# A nanobody on the helical surface of a YlbF family regulator

The surface covered by the nanobody was an almost entirely helical face of its target, a YlbF family regulator from a Clostridiales bacterium. Tyrosines and aliphatic side chains formed a broad patch there, flanked by charged residues. All structures and outcomes described here were computed, and none of the estimated effects on binding was tested by experiment.

Target sequence: MEIMQAAEQLGRAIKESELYRRFESAKSAYENDQTLMGYLGEYQADKKTLERAGQMEEVDTHLVDTLNERIDELYKLVTENPVYIEYVGAQEAVNRLMEEVNIKITHTITGRMPCSHGCADCASCHHEHE

Starting nanobody sequence: EVQLVESGGGLVQAGDSLRLSCTASGRTDRIYAFAWFRQAPGKEREFVSVISWSSGRTDYADSVRGRFSISADSAKNTVYLQMNSLKPEDTAVYYCAVRVLYYYYGARSPGGYDHWGQGTQVTVSS

Predicted starting complex, target first:
Amino acid sequence: MEIMQAAEQLGRAIKESELYRRFESAKSAYENDQTLMGYLGEYQADKKTLERAGQMEEVDTHLVDTLNERIDELYKLVTENPVYIEYVGAQEAVNRLMEEVNIKITHTITGRMPCSHGCADCASCHHEHE
Amino acid sequence: EVQLVESGGGLVQAGDSLRLSCTASGRTDRIYAFAWFRQAPGKEREFVSVISWSSGRTDYADSVRGRFSISADSAKNTVYLQMNSLKPEDTAVYYCAVRVLYYYYGARSPGGYDHWGQGTQVTVSS
């Protein structure tokens, strides 16, 4: 079908784009960074331990304080890591590209332009094709 | 750390509307997205909607698109889910969830969320 063929060509163009290649590289670096994955695992484990500590009949405030300090430090270690920063940025760039593609498709189908041909004064709502 | 409280659930009839609220407290400065999930009895927790805290960008499950609307009031650290044209199949416990760290699993997966609320029951009778 012609429509589906065009969709496939669009998909290939996106996949071959510099933005998407950046994302694939960043994702691979993120997934394979054992230090970063370790911090994420510790962060999640400490949050679970903190939740259990808060559910105990008598709350150990030293443990809670220690866990909160560790969670805060792990958050900083993750969010300041260059591999993490690049992954987040690359993902957001792909998200913006996908939004722009969707906007372009919609505009092409519907012709949604401001009613006055682009300038409020020469082609505003009351100006005609004279 | 971050605590989430849902409210606004209840019993309604098909075709009715409900508005759910989720208010975040604690370390809210690190939240970058809020989502709603729901869980019907005997089923897995499923994605309903998400809003990016910084951009306001939203996404919806196909089953609710056009009927549900997510919005945010950043001054109150609160997100809302407006549920219109409710159907019996929308009956579930609705959970609020937040993303603090950017996991590579997507926003539609429960695994991409750091904190969860206790849930609020929504029951839609025919």
């Amino acid at each position: 079908m012609e429509i589906m063929q065009a969709a496939e060509q669009l998909g290939r163009a996106i996949k071959e784009s510099e933005l998407y290649r950046r994302f694939e590289s960043a994702k691979s670096a993120y997934e394979n960074d054992q230090t970063l994955m370790g911090y994420l695992g510790e962060y999640q484990a400490d949050k679970k331990t903190l939740e259990r500590a808060g559910q105990m009949e008598e709350v150990d405030t030293h443990l809670v304080d220690t866990l909160n300090e560790r969670i805060d430090e792990l958050y900083k270690l993750v969010t300041e890591n260059p591999v993490y920063i690049e992954y987040v940025g690359a993902q957001e760039a792909v998200n913006r590209l996908m939004e722009e593609v969707n906007i372009k498709i919609t505009h092409t189908i519907t012709g949604r332009m401001p009613c006055s041909h682009g300038c409020a004064d020469c082609a505003s709502c009351h100006h005609e094709h004279e | 750390e971050v605590q989430l409280v849902e409210s606004g659930g209840g019993l309604v009839q098909a075709g009715d509307s409900l508005r759910l609220s989720c208010t975040a407290s604690g370390r809210t400065d690190r939240i970058y997205a809020f989502a709603w999930f729901r869980q019907a009895p005997g089923k897995e927790r499923e994605f309903v909607s998400v809003i990016s805290w910084s951009s306001g960008r939203t996404d919806y499950a196909d089953s609710v698109r056009g009927r549900f609307s997510i919005s945010a009031d950043s001054a109150k650290n609160t997100v809302y889910l407006q549920m219109n044209s409710l159907k019996p199949e929308d009956t579930a416990v609705y959970y609020c969830a937040v993303r603090v760290l950017y996991y590579y699993y997507g926003a539609r997966s429960p695994g991409g969320y750091d904190h969860w609320g206790q849930g609020t029951q929504v029951t839609v009778s025919s």

Residues were numbered sequentially along each chain, without an antibody numbering scheme. At the start, the binder's third complementarity-determining region (CDR3) laid Val100, Leu101, Tyr102, Tyr103 and Tyr104 across the patch. Around it, binder Glu1 formed a salt bridge with target Lys47, binder Arg27 and Arg30 with target Asp72, and binder Arg57 with target Glu99. Each variant was made from, and compared with, the best design up to that point, called the parent.

## CDR3 on the aromatic patch

The CDR3 mutation p.Val100Ser produced a large predicted loss. Valine had rested against the ring of target Tyr75, whereas the serine variant could not be placed reliably on the target. A small, polar side chain was probably a poor substitute for a branched hydrocarbon beside that ring. Val100 was retained.

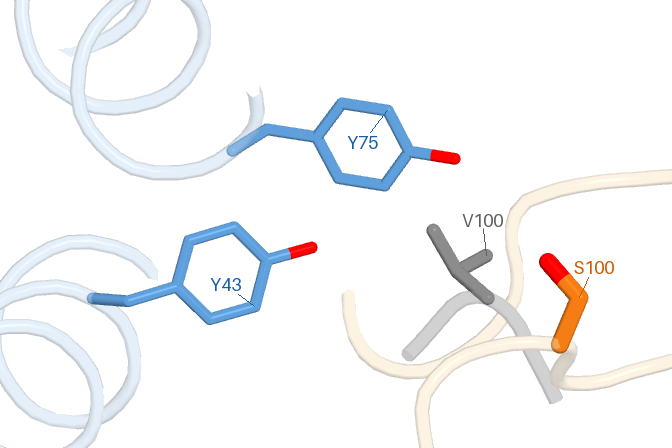
The p.Val100Ser site near target Tyr43 and Tyr75, with the old side chain in gray, the new one in orange and target residues in blue. Only one of the repeated predictions is pictured each time, with dashes for its possible hydrogen bonds; the text counts only contacts that most of the models share.

A variant combining p.Leu101Phe, p.Tyr102Lys and p.Tyr104Asp was less likely to bind, by the model. Binder Leu101 had nestled among target Tyr43, Tyr75 and Val78, while the two tyrosines had covered a stretch that included target Tyr30, Tyr84, Tyr87 and Val88. No dependable binding arrangement emerged. Placing charges on this largely nonpolar surface may have been costly, as may enlarging the leucine, but the effects could not be separated. All three mutations were dropped.

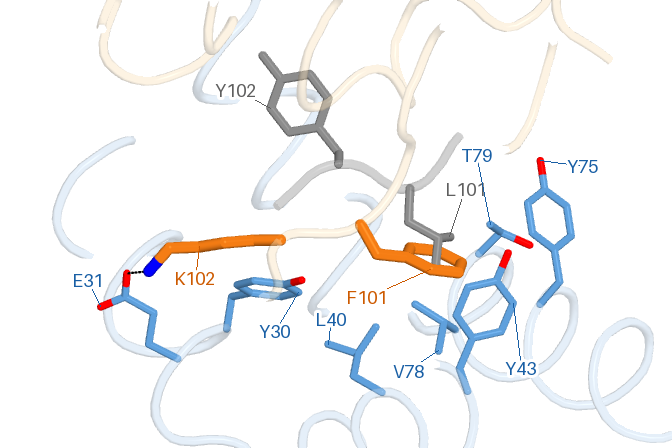
The mutations p.Leu101Phe and p.Tyr102Lys, with target residues including Tyr30, Tyr43, Tyr75 and Val78.

With p.Tyr102Gly, the nanobody became a poorer predicted binder. The tyrosine had lain against target Tyr84, Tyr87, Val88 and Gln91, with backbone hydrogen bonds to target Tyr30 and Tyr84. The glycine variant's position was uncertain. Removing the side chain presumably sacrificed packing and loosened the loop, and the starting design remained the parent.

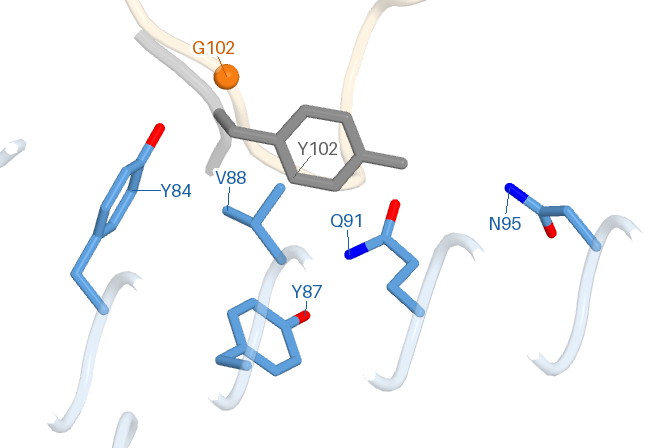
The p.Tyr102Gly site beside target Tyr84, Tyr87, Val88 and Gln91.

At the same position, p.Tyr102Pro brought a large predicted gain. Proline kept the backbone hydrogen bond with target Tyr84 and covered a smaller area, comprising that residue and target Val88. Binder Tyr103 picked up contacts with target Tyr87 and Val88. The gain came even though binder Leu101 left target Val78 and binder Arg30 approached the like charge of target Lys76. A compact side chain may have fitted better while making room for its neighbor. This variant became the parent.

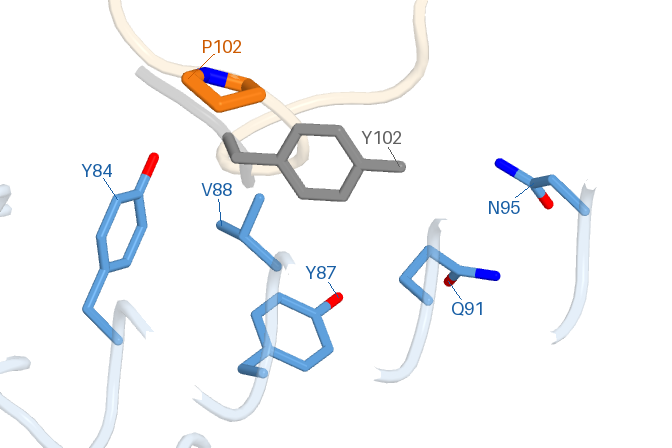
The p.Tyr102Pro site beside target Tyr84, Tyr87, Val88 and Gln91.

## Along the target from Tyr84 to Glu99

In CDR2, p.Arg57Val led to a predicted loss. Arginine had formed a salt bridge with target Glu99, which the short, neutral valine scarcely reached. Binder Leu101 recovered its contact with target Val78, but this apparently did not repay the missing charge pair. The parent kept Arg57.

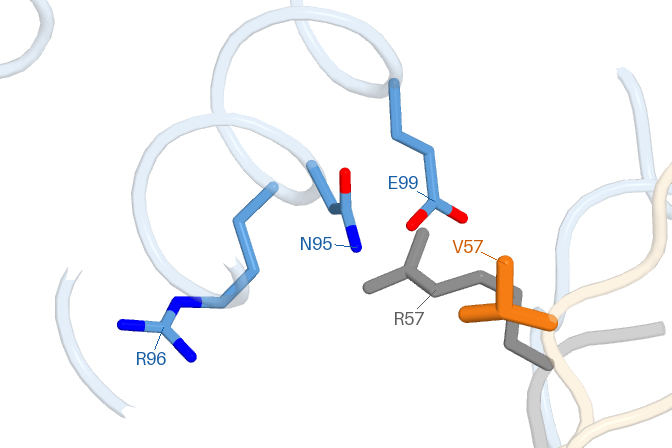
The mutation p.Arg57Val opposite target Asn95, Arg96 and Glu99.

The CDR3 mutation p.Pro102His left predicted binding essentially unchanged. Histidine preserved the packing against target Tyr84 and Val88, adding a side-chain hydrogen bond to the former and a backbone hydrogen bond to target Tyr30. The nanobody shifted, however: its Tyr32 lost a hydrogen bond to target Glu92, and its Tyr103 moved from target Tyr87 and Val88 to target Leu40. These changes seemed to cancel, and Pro102 stayed.

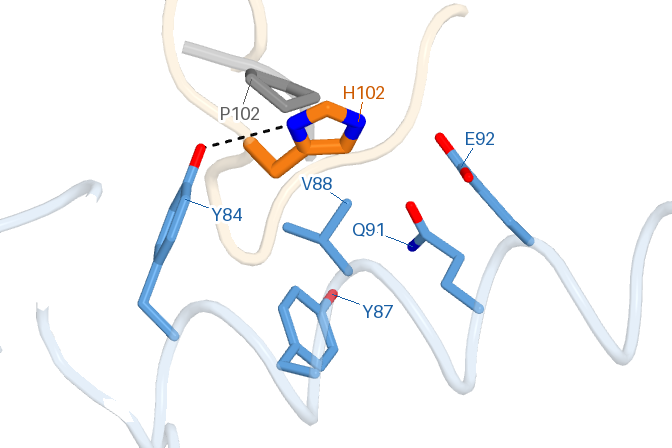
The p.Pro102His site with target Tyr84, Tyr87, Val88, Gln91 and Glu92.

Back in CDR2, p.Arg57Gln made the nanobody far less likely to bind, by the model. Glutamine lacked the charge for a salt bridge with target Glu99, and the variant had no well-defined placement. The lost charge pair plausibly contributed, although the contacts did not explain why glutamine fared worse than valine. The parent was unchanged.

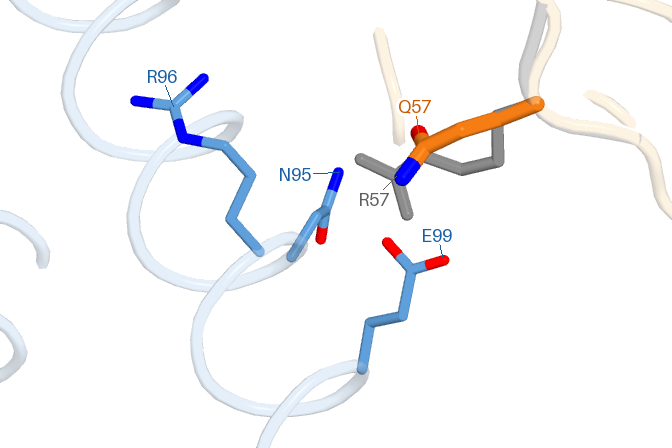
The p.Arg57Gln variant laid onto the parent's pose, near target Asn95, Arg96 and Glu99.

## CDR1 and the far end of CDR3

Together, p.Tyr32Phe in CDR1 and p.Gly111Ile and p.Asp114Ile in CDR3 caused a large predicted loss. In the parent, binder Tyr32 had hydrogen-bonded to target Glu92, and binder Gly111 had just grazed target Gln44. Binder Asp114 had hydrogen-bonded to target Tyr43 and leaned on target Lys47. The mutations removed both hydrogen-bonding groups and added bulk in place of glycine, and the complex could no longer be modeled with confidence. Any of the three might have been responsible, and none was kept.

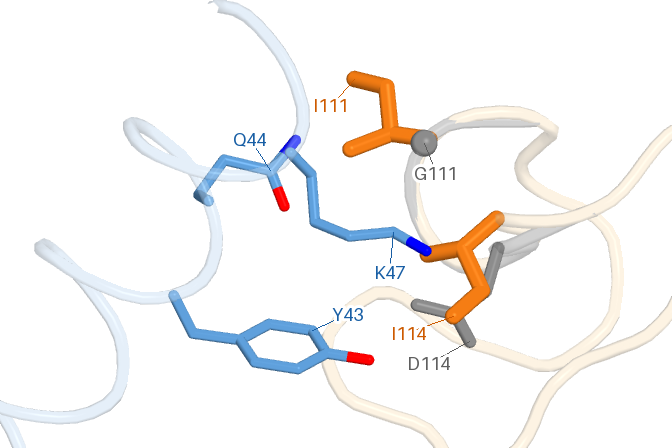
The mutations p.Asp114Ile and p.Gly111Ile laid onto the parent's pose, beside target Tyr43, Gln44 and Lys47.

## CDR2 and the hydrophobic stretch of CDR3

The combination of p.Arg57Val, p.Pro102Leu and p.Tyr104Gly yielded a better predicted binder. Leucine extended proline's footprint to target Tyr87 and Gln91, and its backbone hydrogen-bonded to both target Tyr30 and Tyr84. Position 104 gave up its packing and hydrogen bond at target Leu40 for a backbone hydrogen bond to target Tyr30. The nanobody settled differently, with its Val57 against target Asn95, Arg96 and Glu99, its Tyr32 against target Val88 and Glu92, and its Arg30 clear of target Lys76.

Valine at position 57, unfavorable alone, thus found a surface to rest on in this setting, although no single mutation could be credited with the gain. All three passed into the new parent.

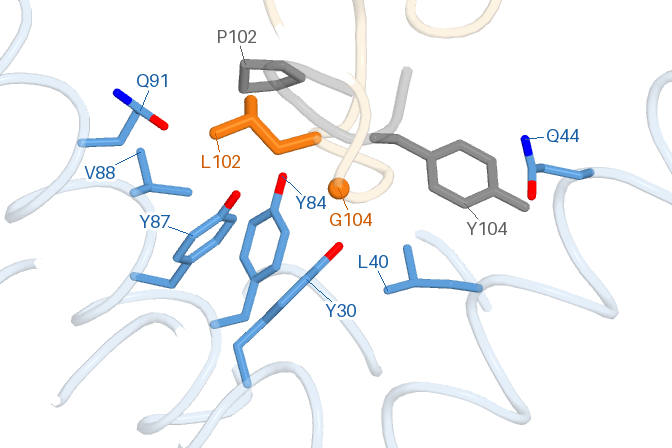
The mutations p.Pro102Leu and p.Tyr104Gly, with target residues including Tyr30, Leu40, Tyr84 and Tyr87.

Restoring the original residue through p.Leu102Tyr resulted in a large predicted loss. Tyrosine gained a hydrogen bond to target Gln91 but forfeited leucine's packing against target Tyr84 and the backbone bond to target Tyr30. Farther away, binder Val57 and Thr58 lost contacts with target Glu99. The long phenolic side chain may have kept the nanobody from seating fully, a reading consistent with the earlier advantage of proline. Leu102 was retained.

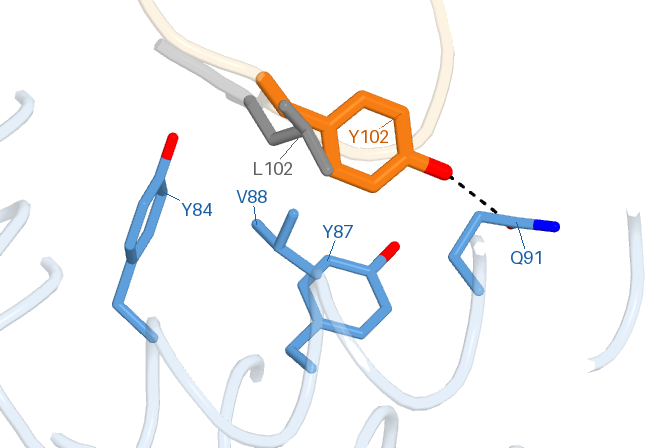
The p.Leu102Tyr site among target Tyr84, Tyr87, Val88 and Gln91.

## The polar margins

Toward the end of CDR3, p.Gly112Glu made the nanobody more likely to bind, by the model. Neither residue maintained contact with the target. Nearby, binder Asp114 came to rest against target Lys47, while the backbone hydrogen bond to target Tyr30 passed from binder Gly104 to Tyr103, and binder Leu101 lost contact with target Tyr84. Direct contacts did not explain the gain, though glutamate may have restricted the loop's conformation. Glu112 was carried forward in the new parent.

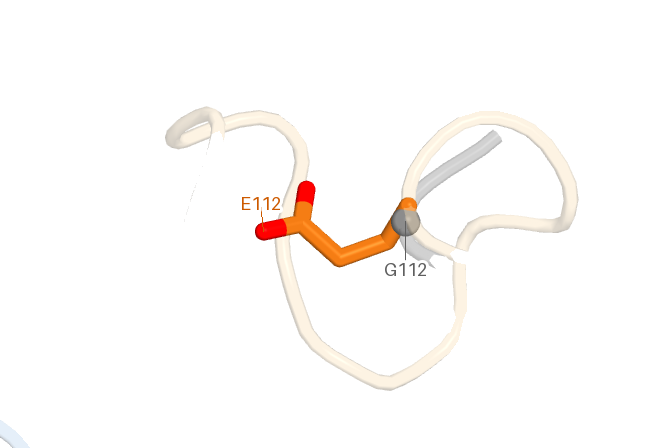
The p.Gly112Glu site, with no target residue close enough to be drawn.

A predicted loss followed from p.Tyr32Ile in CDR1. Tyrosine had touched target Val88 and Glu92 and hydrogen-bonded to the latter, whereas isoleucine made no lasting contact. As the nanobody shifted, its Ser52 and Ser55 also lost their hydrogen bonds to target Glu92. The tyrosine therefore appeared to help hold a cluster of hydroxyl groups around that carboxylate, and it stayed in the parent.

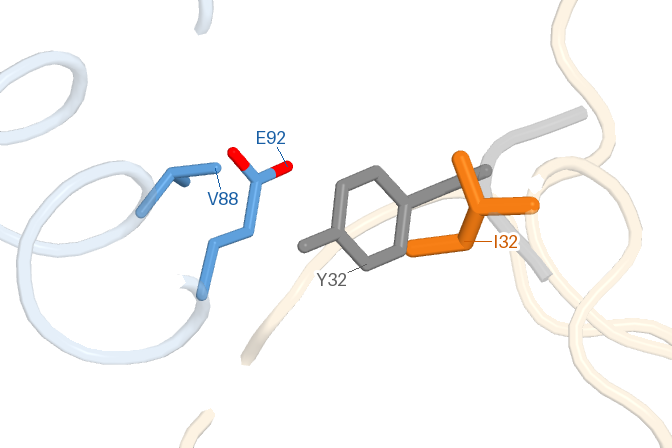
The mutation p.Tyr32Ile beside target Val88 and Glu92.

The CDR3 variant p.Asp114Tyr was a much poorer predicted binder. Aspartate had sat against target Lys47, and with tyrosine no convincing placement was found. A bulky, neutral ring probably suited the lysine's surroundings less well than a small acidic group. The mutation was discarded.

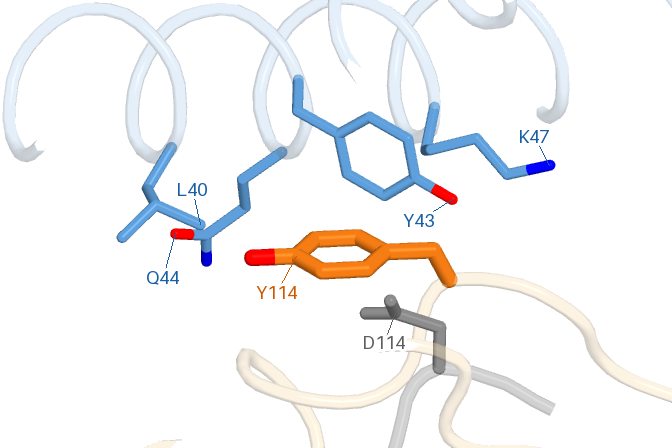
The p.Asp114Tyr site with target Leu40, Tyr43, Gln44 and Lys47.

At the same site, p.Asp114Asn also gave a large predicted loss. Asparagine only brushed target Tyr43, Gln44 and Lys47, and the nanobody moved, breaking the hydrogen bonds from its Tyr32 and Ser52 to target Glu92. Because asparagine nearly matched aspartate in size, bulk alone could not account for the losses here. The carboxylate itself seemed to matter, even without a modeled salt bridge, and Asp114 was kept.

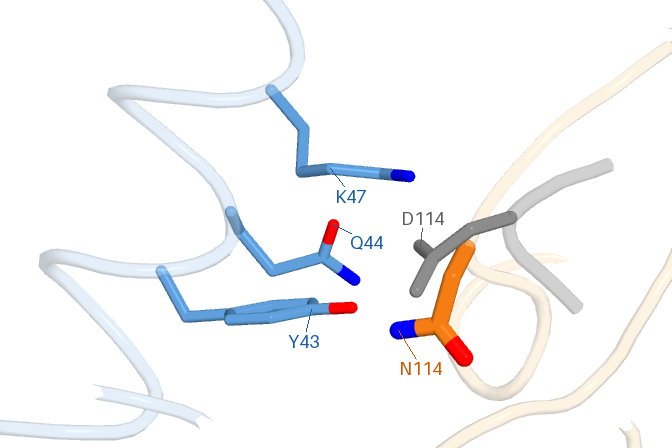
The p.Asp114Asn site with target Tyr43, Gln44 and Lys47.

## The pocket between target Tyr43 and Tyr75

With p.Leu101Tyr in CDR3, binding became far less likely, by the model. Leucine had occupied a hydrophobic pocket lined by target Leu40, Tyr43, Tyr75 and Val78, and the tyrosine variant could not be positioned with any certainty. Its larger ring and hydroxyl group were probably difficult to accommodate there. The parent stood.

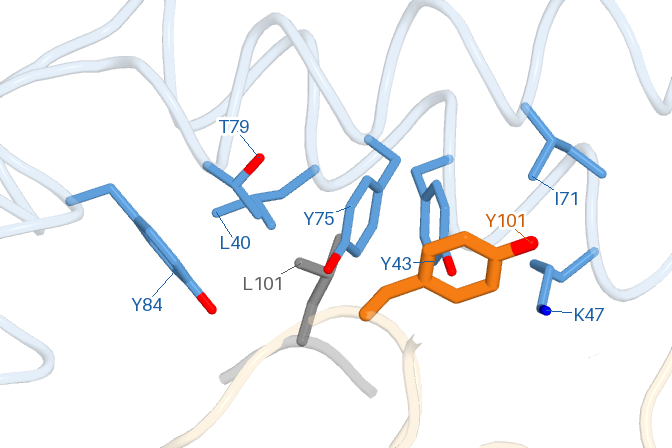
The p.Leu101Tyr variant laid onto the parent's pose, with target residues including Leu40, Tyr43, Tyr75 and Tyr84.

A variant carrying p.Val57Ile, p.Leu101Thr and p.Tyr103Leu showed a large predicted loss. It altered the pocket leucine, the valine facing target Asn95, Arg96 and Glu99, and the tyrosine spread over target Leu40, Tyr43 and Gln44. Its new contacts could not be established. A small, polar threonine may have underfilled the pocket, but either of the other mutations could have contributed. None was adopted.

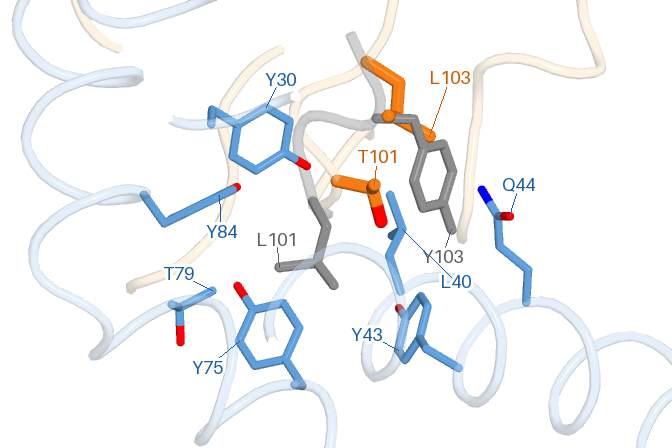
The mutations p.Leu101Thr and p.Tyr103Leu, with target residues including Leu40, Tyr43, Gln44 and Tyr75.

## The interface as a whole

The best design differed from the start by p.Arg57Val, p.Tyr102Leu, p.Tyr104Gly and p.Gly112Glu. It was a far better predicted binder than the starting nanobody, and its interface was modeled with confidence.

Final nanobody sequence: EVQLVESGGGLVQAGDSLRLSCTASGRTDRIYAFAWFRQAPGKEREFVSVISWSSGVTDYADSVRGRFSISADSAKNTVYLQMNSLKPEDTAVYYCAVRVLLYGYGARSPGEYDHWGQGTQVTVSS

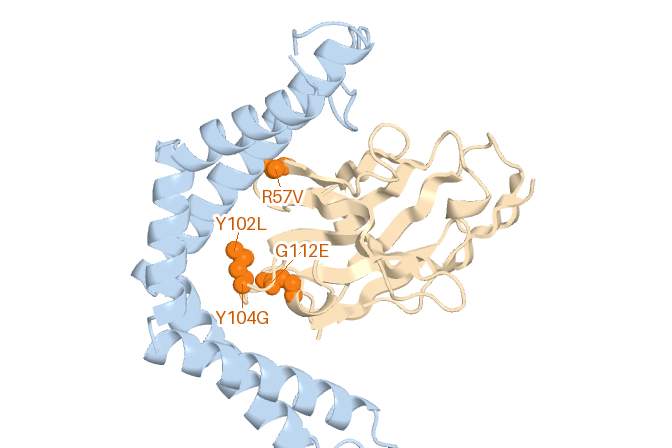
The whole final complex, with the target in pale blue, the binder in pale orange and the side chains that differ from the start as orange spheres.

The predictions favored a hydrophobic CDR3 core with closely fitted side chains: binder Val100 on target Tyr75, binder Leu101 in the adjoining pocket, and binder Tyr103 over target Leu40, Tyr43 and Gln44. At binder position 102, they favored a side chain smaller than tyrosine that still covered target Tyr84 and Val88. Proline and histidine served about equally, and leucine served in the best design, alongside Val57 and Gly104. Backbone hydrogen bonds tied this stretch to target Tyr30 and Tyr84.

At the margins, the models preferred binder Tyr32, joined by Ser52 and Ser55, around target Glu92, binder Asp114 beside target Lys47, and glutamate over glycine at binder position 112. Opposite target Glu99, arginine was preferred at position 57 unless valine arrived with the accompanying CDR3 changes. The binder substitutions to avoid, by these predictions, were serine at 100, tyrosine at 101, glycine or tyrosine at 102, isoleucine at 32, glutamine at 57 and neutral replacements for the aspartate at 114.